Engineer: The target is an HTH marR-type domain-containing protein from Actinomycetes, a family best known for DNA-binding transcription regulators. Its mostly helical site poses a mixed problem. Greasy and aromatic residues such as Val10, Phe78, Tyr79, Leu90 and Leu98 want to be covered, while Arg18, Glu80, Asp102 and Arg109 want polar or charged partners. What has to fit there?

Analyst: A 64-residue minibinder of three helices. All the structures and outcomes we discuss are computed, and no experiment has tested them.

Engineer: Here are the two chains, each numbered from its first residue.
Target: MHGTDAVAIVEIINAEGRGLPLRPAHLAERIGLTTGATSILLNRLEKAGHVVRTHEHRDRRVVTLRSTPGIHAAATAFYEPLSRLLGTVLGDYSAADLERTDSVVSRLRSTMHTHMSELDPPDRSPAS
Starting binder: MLLYSIQGQILEELKKRVPDKTAQRILEQVMELIDDDTIAKMQEKQAEFLAKNGDEEAKKAAKQ

In silico complex, binder last:
Amino acid sequence: MHGTDAVAIVEIINAEGRGLPLRPAHLAERIGLTTGATSILLNRLEKAGHVVRTHEHRDRRVVTLRSTPGIHAAATAFYEPLSRLLGTVLGDYSAADLERTDSVVSRLRSTMHTHMSELDPPDRSPAS
Amino acid sequence: MLLYSIQGQILEELKKRVPDKTAQRILEQVMELIDDDTIAKMQEKQAEFLAKNGDEEAKKAAKQ
Repeated sequence: MHGTDAVAIVEIINAEGRGLPLRPAHLAERIGLTTGATSILLNRLEKAGHVVRTHEHRDRRVVTLRSTPGIHAAATAFYEPLSRLLGTVLGDYSAADLERTDSVVSRLRSTMHTHMSELDPPDRSPAS
Repeated sequence: MLLYSIQGQILEELKKRVPDKTAQRILEQVMELIDDDTIAKMQEKQAEFLAKNGDEEAKKAAKQ
């Protein structure tokens, strides 16, 4: 596929993962294409079976972009080597080790957050 | 759903080993340590991979 097609797919997938699927106009802005060029790109991605246009909004004219299971699997395949490395690292630790790590880091974060709140308390000024 | 992202990979490996709430807390803290430039670079490399291999990989996945 074209390099721009791949960038568009990554943008669509990431927006889906954040729970805020893109509309075509938002995609065009993110990848730096005109509306016309984006429409041609989306037609190509739909024909390839990578992206679908959906009508999930109350206003049926609103189009949102979703990726398909096949391209999800392709995007996941990129991360397979990292997944194996993470599994090796985490496999050196017991569940108890990981629970303790969570506890220590959480307590440090909570302590730092509390101190920052003491330095920058909520704005209660009547005027400024 | 997050399996195609750094967050998803870390989360799934953690969930194999600790309860879901613990995995989520560890993930949150790990993600704060990974800078935005690293995230962007990995997404760029993922796009390069998809440009080269995405059509073929998607076809393989459809056959399962």

Engineer: The first candidate makes three swaps in binder helix 1: Gln9Ile, Ile10Leu and Leu14Phe. What happens?

Analyst: The modelled interaction stays about level, so the starting binder remains the working design. Ile9 still covers the target's Tyr79 and Ser83, Leu10 still meets Leu86, and Phe14 still meets Leu90. One greasy side chain probably replaces another here without much consequence. Further along, binder Thr22 loses its contacts with Glu99, and Gln29 its hydrogen bond to Ser106.

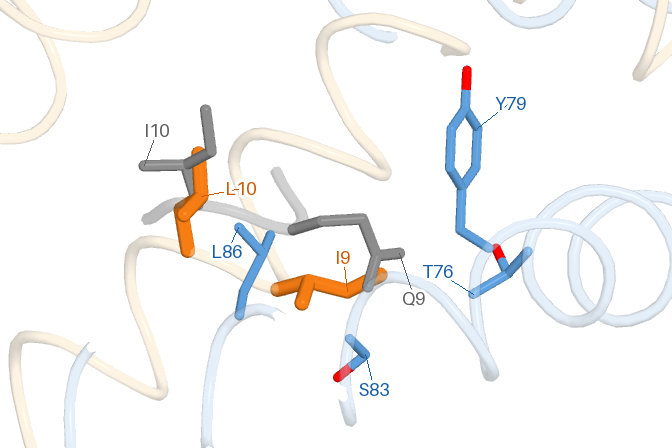
Gln9Ile and Ile10Leu, with the old side chains in gray, the new ones in orange, and the target's Thr76, Tyr79, Ser83 and Leu86 in blue. Only one of the repeated predictions is pictured each time, with dashes for its possible hydrogen bonds; only those that persist from model to model count as bonds in the text.

Engineer: Next, again on the starting binder: Ile26Val in helix 2, with Leu50Arg and Asp55Val in helix 3.

Analyst: Far weaker, by the model's reckoning, and the candidate is dropped. Before the swaps, Ile26 lies against the target's Leu98 and Asp102, Leu50 against Ala74 and Ala75, and Asp55 hydrogen-bonds to His50. Afterwards the model cannot place the binder with any confidence, so there are no new contacts to read. A likely culprit is Arg50, which brings charge to a spot lined with alanines, but the three swaps are not separated.

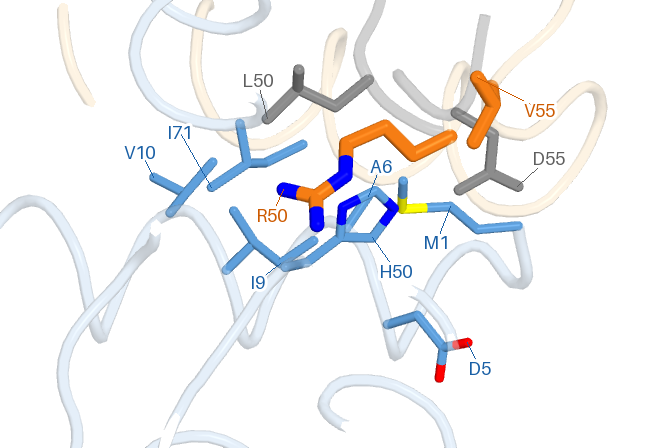
Leu50Arg and Asp55Val, with the variant laid onto the earlier design's pose, near the target's Met1, Asp5, Ala6, Ile9, Val10, His50 and Ile71.

Engineer: The following candidate combines Ser5Gln in the first loop, Gln9Asn in helix 1 and Asp55Glu in helix 3.

Analyst: No real change in the modelled interaction, and the working design stands. Asn9 gives up Tyr79 but hydrogen-bonds to Ser83. Glu55 keeps the bond to His50 and adds contact with Met1, plausibly because it has the same charge on a longer chain. Residue 5 is marginal either way, brushing Tyr79 as serine and Thr76 as glutamine.

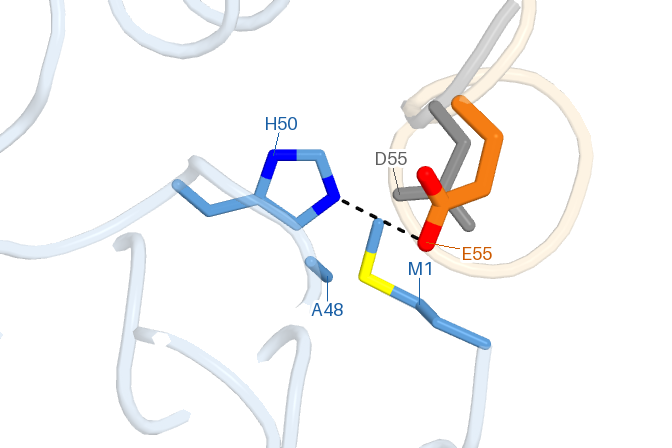
Asp55Glu beside the target's Met1, Ala48 and His50.

Engineer: Now three swaps along helix 2: Ile26Lys, Gln29Val and Glu32Trp.

Analyst: The modelled interaction gets weaker, so none is kept. Lys26 gains a salt bridge to the target's Asp102 but loses Leu98. Val29 still touches Val105 without the hydrogen bond to Ser106, and Trp32 rests on Arg109 where Glu32 had made a salt bridge. The binder also shifts, and Arg17 comes away from Leu90 and Leu98. Perhaps the new charge pair cannot repay the lost greasy cover, though the swaps came together.

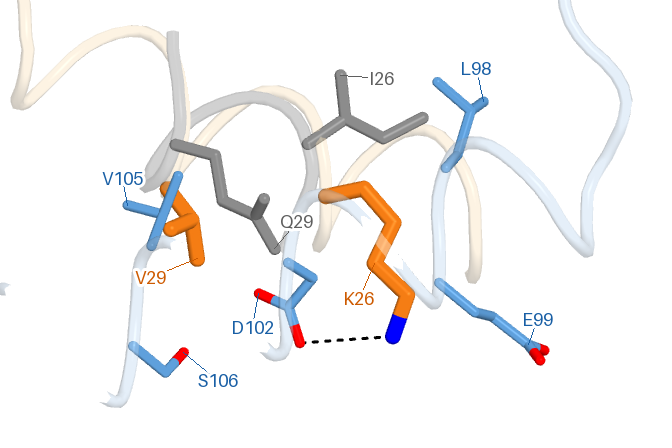
Ile26Lys and Gln29Val, with the old binder laid onto the new pose, near the target's Leu98, Glu99, Asp102, Val105 and Ser106.

Engineer: Then Tyr4Phe in the first loop, Ile10Gln in helix 1 and Ala47His in helix 3, on the same working design.

Analyst: Roughly a tie, and the binder is left unchanged. Tyr4 only grazes the target's Ile13, Gly17 and His72, and Phe4 finds no lasting contact at all. Gln10 trades Leu86 for Tyr79. His47 keeps Ala6 and Val7 and reaches Val10 as well, presumably because it is larger than alanine. The pose moves, with contacts won and lost along helices 1 and 2.

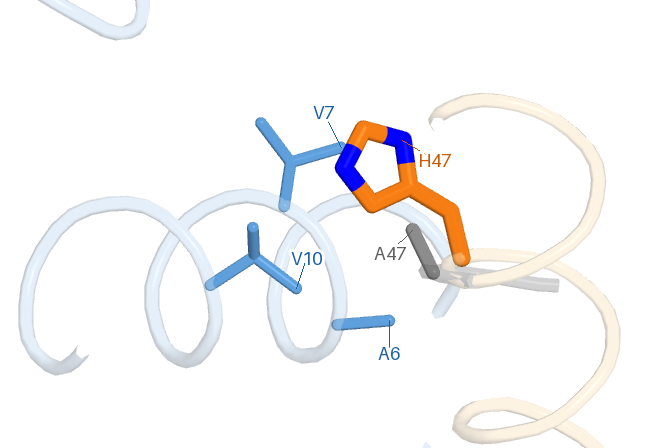
Ala47His beside the target's Ala6, Val7 and Val10.

Engineer: What about Ile6Tyr in helix 1 with Gly54Met and Asp55Ile at the end of helix 3?

Analyst: The model sees little difference, and the working design is retained. Tyr6 stays on the target's Tyr79, as Ile6 did. Met54 covers Met1, Asp5, Ala6, Ile9 and His50, where Gly54 had almost nothing to offer. Ile55 meets Met1 but gives up the hydrogen bond to His50. The added greasy contact may simply offset the polar losses, which include Thr22's bond to Glu99.

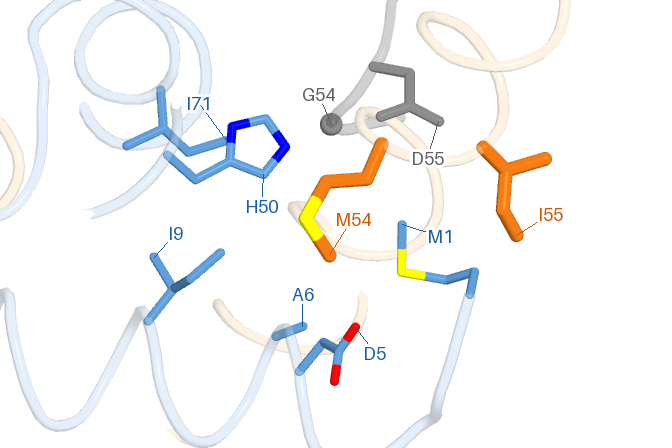
Gly54Met and Asp55Ile, with the old binder laid onto the new pose, near the target's Met1, Asp5, Ala6, Ile9, His50 and Ile71.

Engineer: Another trio: Thr22Ile and Gln29Glu in helix 2, and Gln43Met in helix 3.

Analyst: Again about even, with nothing carried forward. Ile22 keeps its packing on Glu99 and Asp102 but not the hydrogen bond to Glu99. Glu29 swaps its bond to Ser106 for a salt bridge with Arg109, a sensible match of opposite charges. Met43 holds Val10 and adds Asn14. These look like trades rather than net gains.

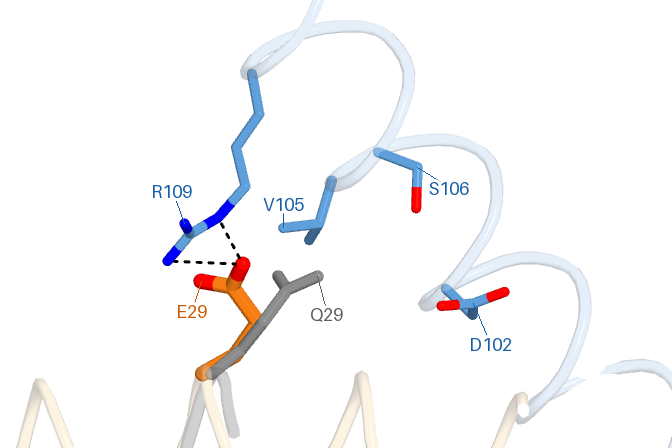
Gln29Glu beside the target's Asp102, Val105, Ser106 and Arg109.

Engineer: A single swap this time, Gln43Val in helix 3.

Analyst: The modelled interaction neither gains nor loses noticeably, and Gln43 remains. It rests on the target's Val10, while the shorter Val43 scarcely reaches it. That suggests this contact contributes little by itself.

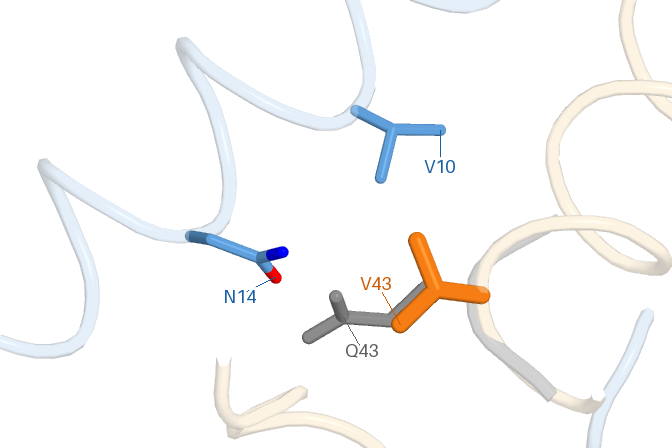
Gln43Val beside the target's Val10 and Asn14.

Engineer: Another single swap, Tyr4Gly in the first loop.

Analyst: The modelled interaction gets stronger, and Tyr4Gly joins the working design. Tyr4 had only grazed the target. Gly4 makes a hydrogen bond to Thr76 through its backbone, and neighbouring Leu2 now meets Glu16 and His72. Losing the bulky ring probably lets the loop sit closer. The gain comes even though Ile10 leaves Leu86 and Glu32 loses its salt bridge with Arg109.

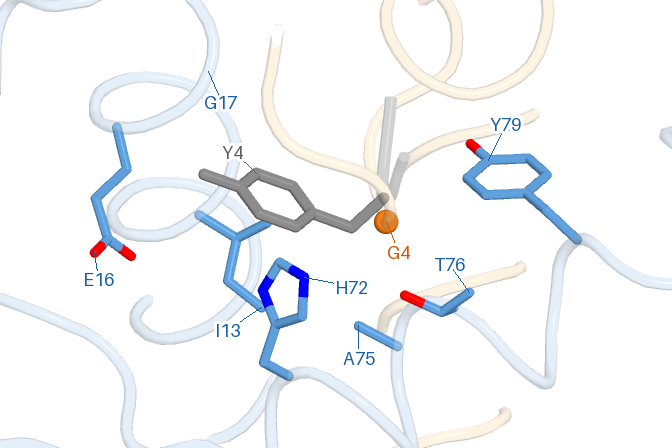
Tyr4Gly beside the target's Ile13, Glu16, Gly17, His72, Ala75, Thr76 and Tyr79.

Engineer: On that glycine-bearing design, the next candidate adds Leu2Asn in the loop, Ile6Pro in helix 1 and Ile26Val in helix 2.

Analyst: Stronger again in the model, so all three swaps are carried forward. Leu2 had lain against Glu16 and His72. Asn2 hydrogen-bonds to the target's Asn14 and to the backbone of Asn14 and Arg18, a natural role for a polar side chain in polar surroundings. Pro6 stays on Tyr79, and Val26 keeps Asp102 while exchanging Leu98 for Thr101. Asn2 shows the clearest new contacts, but the credit belongs to the trio. Val26 also appeared in the candidate that lost its pose, so it is unlikely to have caused that failure alone.

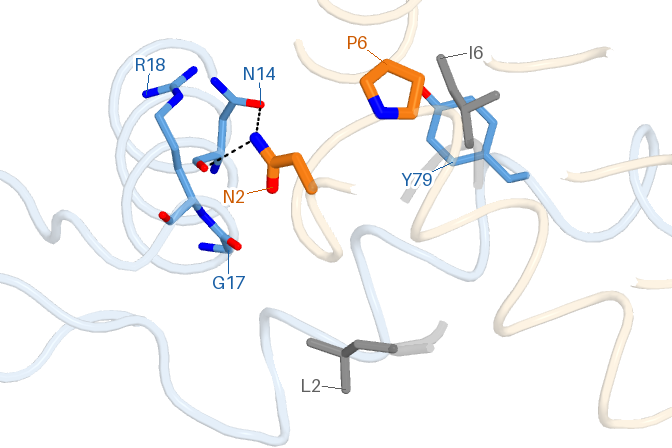
Leu2Asn and Ile6Pro, with the old binder laid onto the new pose, near the target's Asn14, Gly17, Arg18 and Tyr79.

Engineer: With those in place, try Arg17Ile in helix 1 plus Gln43Arg and Phe49Trp in helix 3.

Analyst: The modelled interaction gets weaker, and the working design holds its place. Arg17 had a salt bridge with the target's Glu80, despite lying near the like-charged Arg84. Ile17 turns to Leu90, Ala95 and Leu98 instead. Arg43 bonds to Asn14 but sits near Arg18, another like charge, and Trp49 stays on Phe78. The pose shifts, and Asn2 loses its bonds to Asn14 and Arg18, which may account for part of the drop.

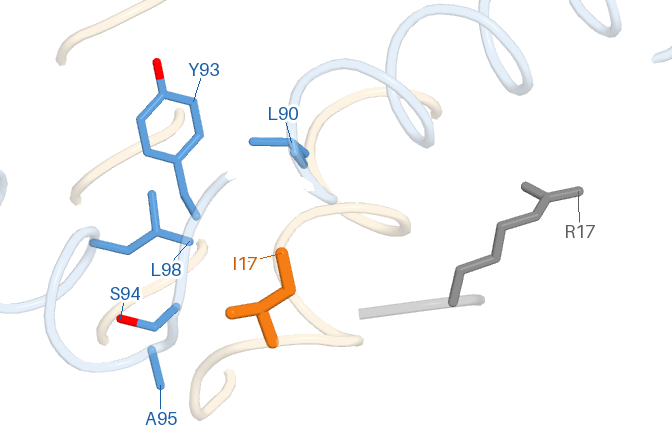
Arg17Ile, with the old binder laid onto the new pose, near the target's Leu90, Tyr93, Ser94, Ala95 and Leu98.

Engineer: And Phe49Trp alone?

Analyst: About level, and Phe49 stays. Either aromatic ring covers the target's Phe78, so they seem interchangeable. Lys45 loses its contact with Phe78 and Ala58 its contact with Gly70, at no clear cost.

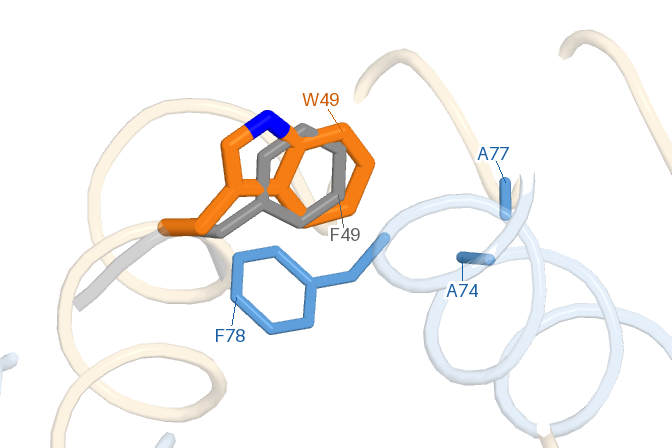
Phe49Trp beside the target's Ala74, Ala77 and Phe78.

Engineer: Arg17Ile returns, now with Leu3Pro in the loop and Leu33Met in helix 2.

Analyst: Little moves in the prediction, and the working design is kept. Ile17 loses the salt bridge with Glu80 but still lies on Arg84. Pro3 settles on Gly17, which Leu3 only grazed, and Met33 finds Arg109 where Leu33 had no steady contact. So Ile17 can be tolerated in this company, perhaps because the new contacts compensate.

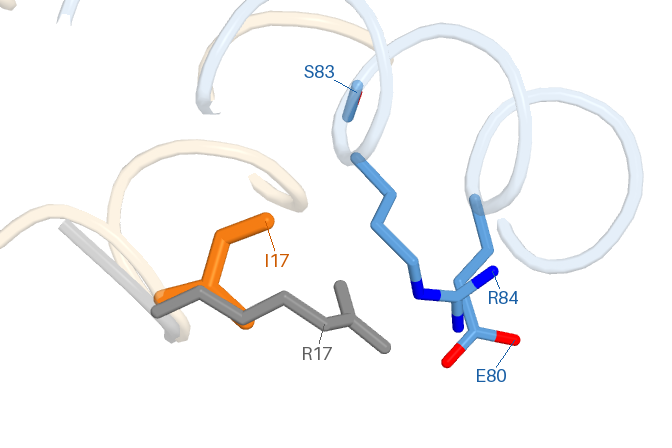
Arg17Ile beside the target's Glu80, Ser83 and Arg84.

Engineer: Gln43Arg by itself, then.

Analyst: Essentially unchanged, so Gln43 remains. Arg43 keeps Val10, bonds to Asn14 and forms a salt bridge with the target's Glu11, yet the model shows no clear benefit. The contacts don't say why. Since neither Arg43 nor Trp49 does harm alone, the earlier weakening isn't explained by either one in isolation.

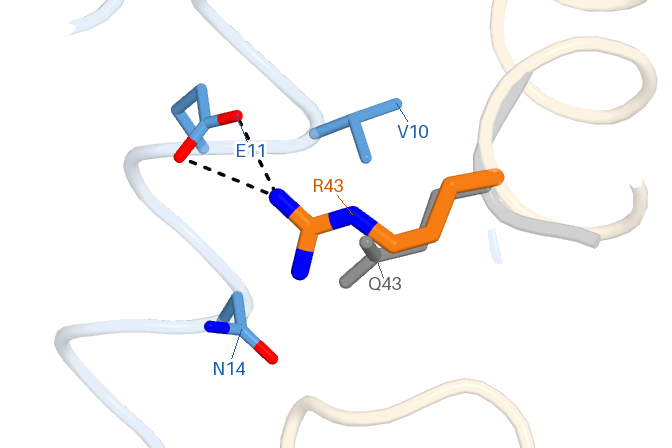
Gln43Arg beside the target's Val10, Glu11 and Asn14.

Engineer: Gln9Leu in helix 1, also alone?

Analyst: Much the same modelled interaction, and no update. Leu9 covers the target's Thr76 and Tyr79 just as Gln9 does, so polarity seems to matter little here. Small rearrangements around Gln46 and Leu50 appear to balance out.

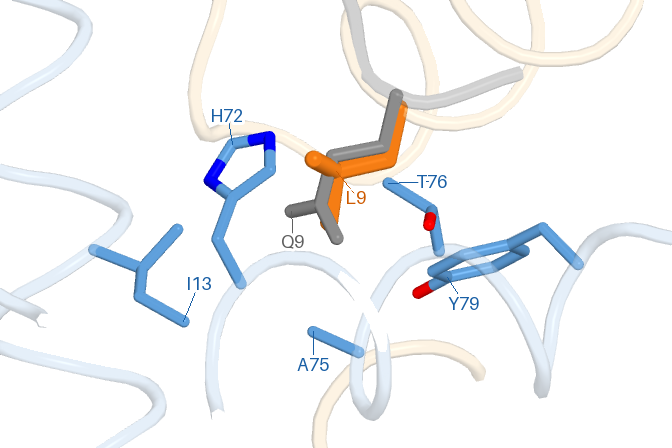
Gln9Leu beside the target's Ile13, His72, Ala75, Thr76 and Tyr79.

Engineer: Next come Pro6Tyr and Gln9Trp in helix 1, with Val26Asn in helix 2.

Analyst: The modelled interaction gets far weaker, and the candidate is rejected. Tyr6 leaves the target's Tyr79 for Arg18, and Trp9 spreads over Ile13, Gly17 and Thr76. Asn26 bonds to the backbone of Leu98 but loses Asp102. Asn2 again loses its bonds to Asn14 and Arg18. The two large rings may crowd it out, though no single swap can be blamed.

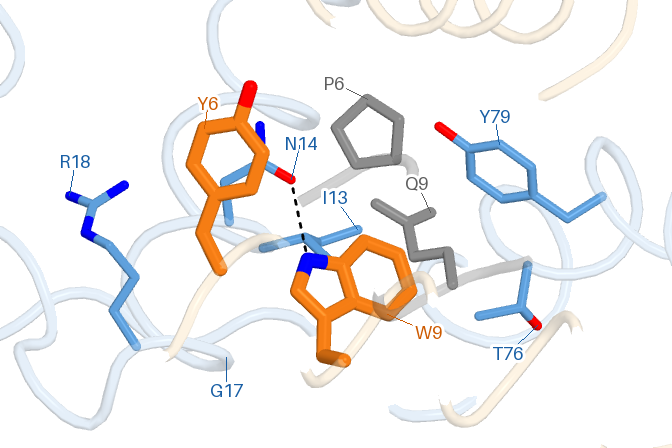
Pro6Tyr and Gln9Trp, with the old binder laid onto the new pose, near the target's Ile13, Asn14, Gly17, Arg18, Thr76 and Tyr79.

Engineer: Which design finishes best?

Analyst: The starting binder with Leu2Asn, Tyr4Gly, Ile6Pro and Ile26Val. Its modelled interaction is far stronger than the start's, and its interface is predicted with confidence.
Final binder: MNLGSPQGQILEELKKRVPDKTAQRVLEQVMELIDDDTIAKMQEKQAEFLAKNGDEEAKKAAKQ

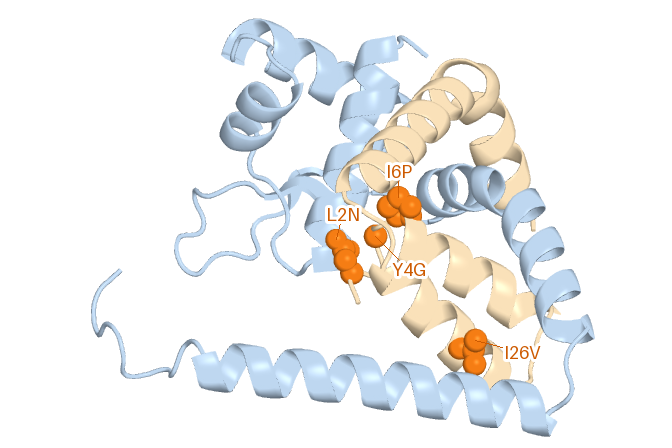
The whole final complex, with the target in pale blue, the binder in pale orange, and the side chains that differ from the start as orange spheres.

Engineer: So what does this target want from a binder?

Analyst: The predictions favor a slim, polar-tipped first loop. Gly4 is the one gain isolated to a single swap, and Asn2 suits the target's Asn14 and Arg18, although it arrived with Pro6 and Val26. Both candidates that lost its bonds came out weaker.

In helix 1, position 6 should cover Tyr79. Position 9 accepts polar or greasy side chains of moderate size, but tryptophan appeared only in a failing group. Arg17 pairs with Glu80, and isoleucine there gave mixed results.

In helix 2, a compact greasy residue at 26 looks safest, since lysine and asparagine both came in weaker groups. Arg25 matches Asp102 and was never varied.

In helix 3, Leu50 suits the alanines at 74 and 75, and a charge there is a suspected but unproven hazard. An aromatic at 49 covers Phe78. Position 43 is forgiving, so extra contacts there promise little. Above all, the predictions advise against adding bulk or charge that could shift the binder and cost it the loop's bonds.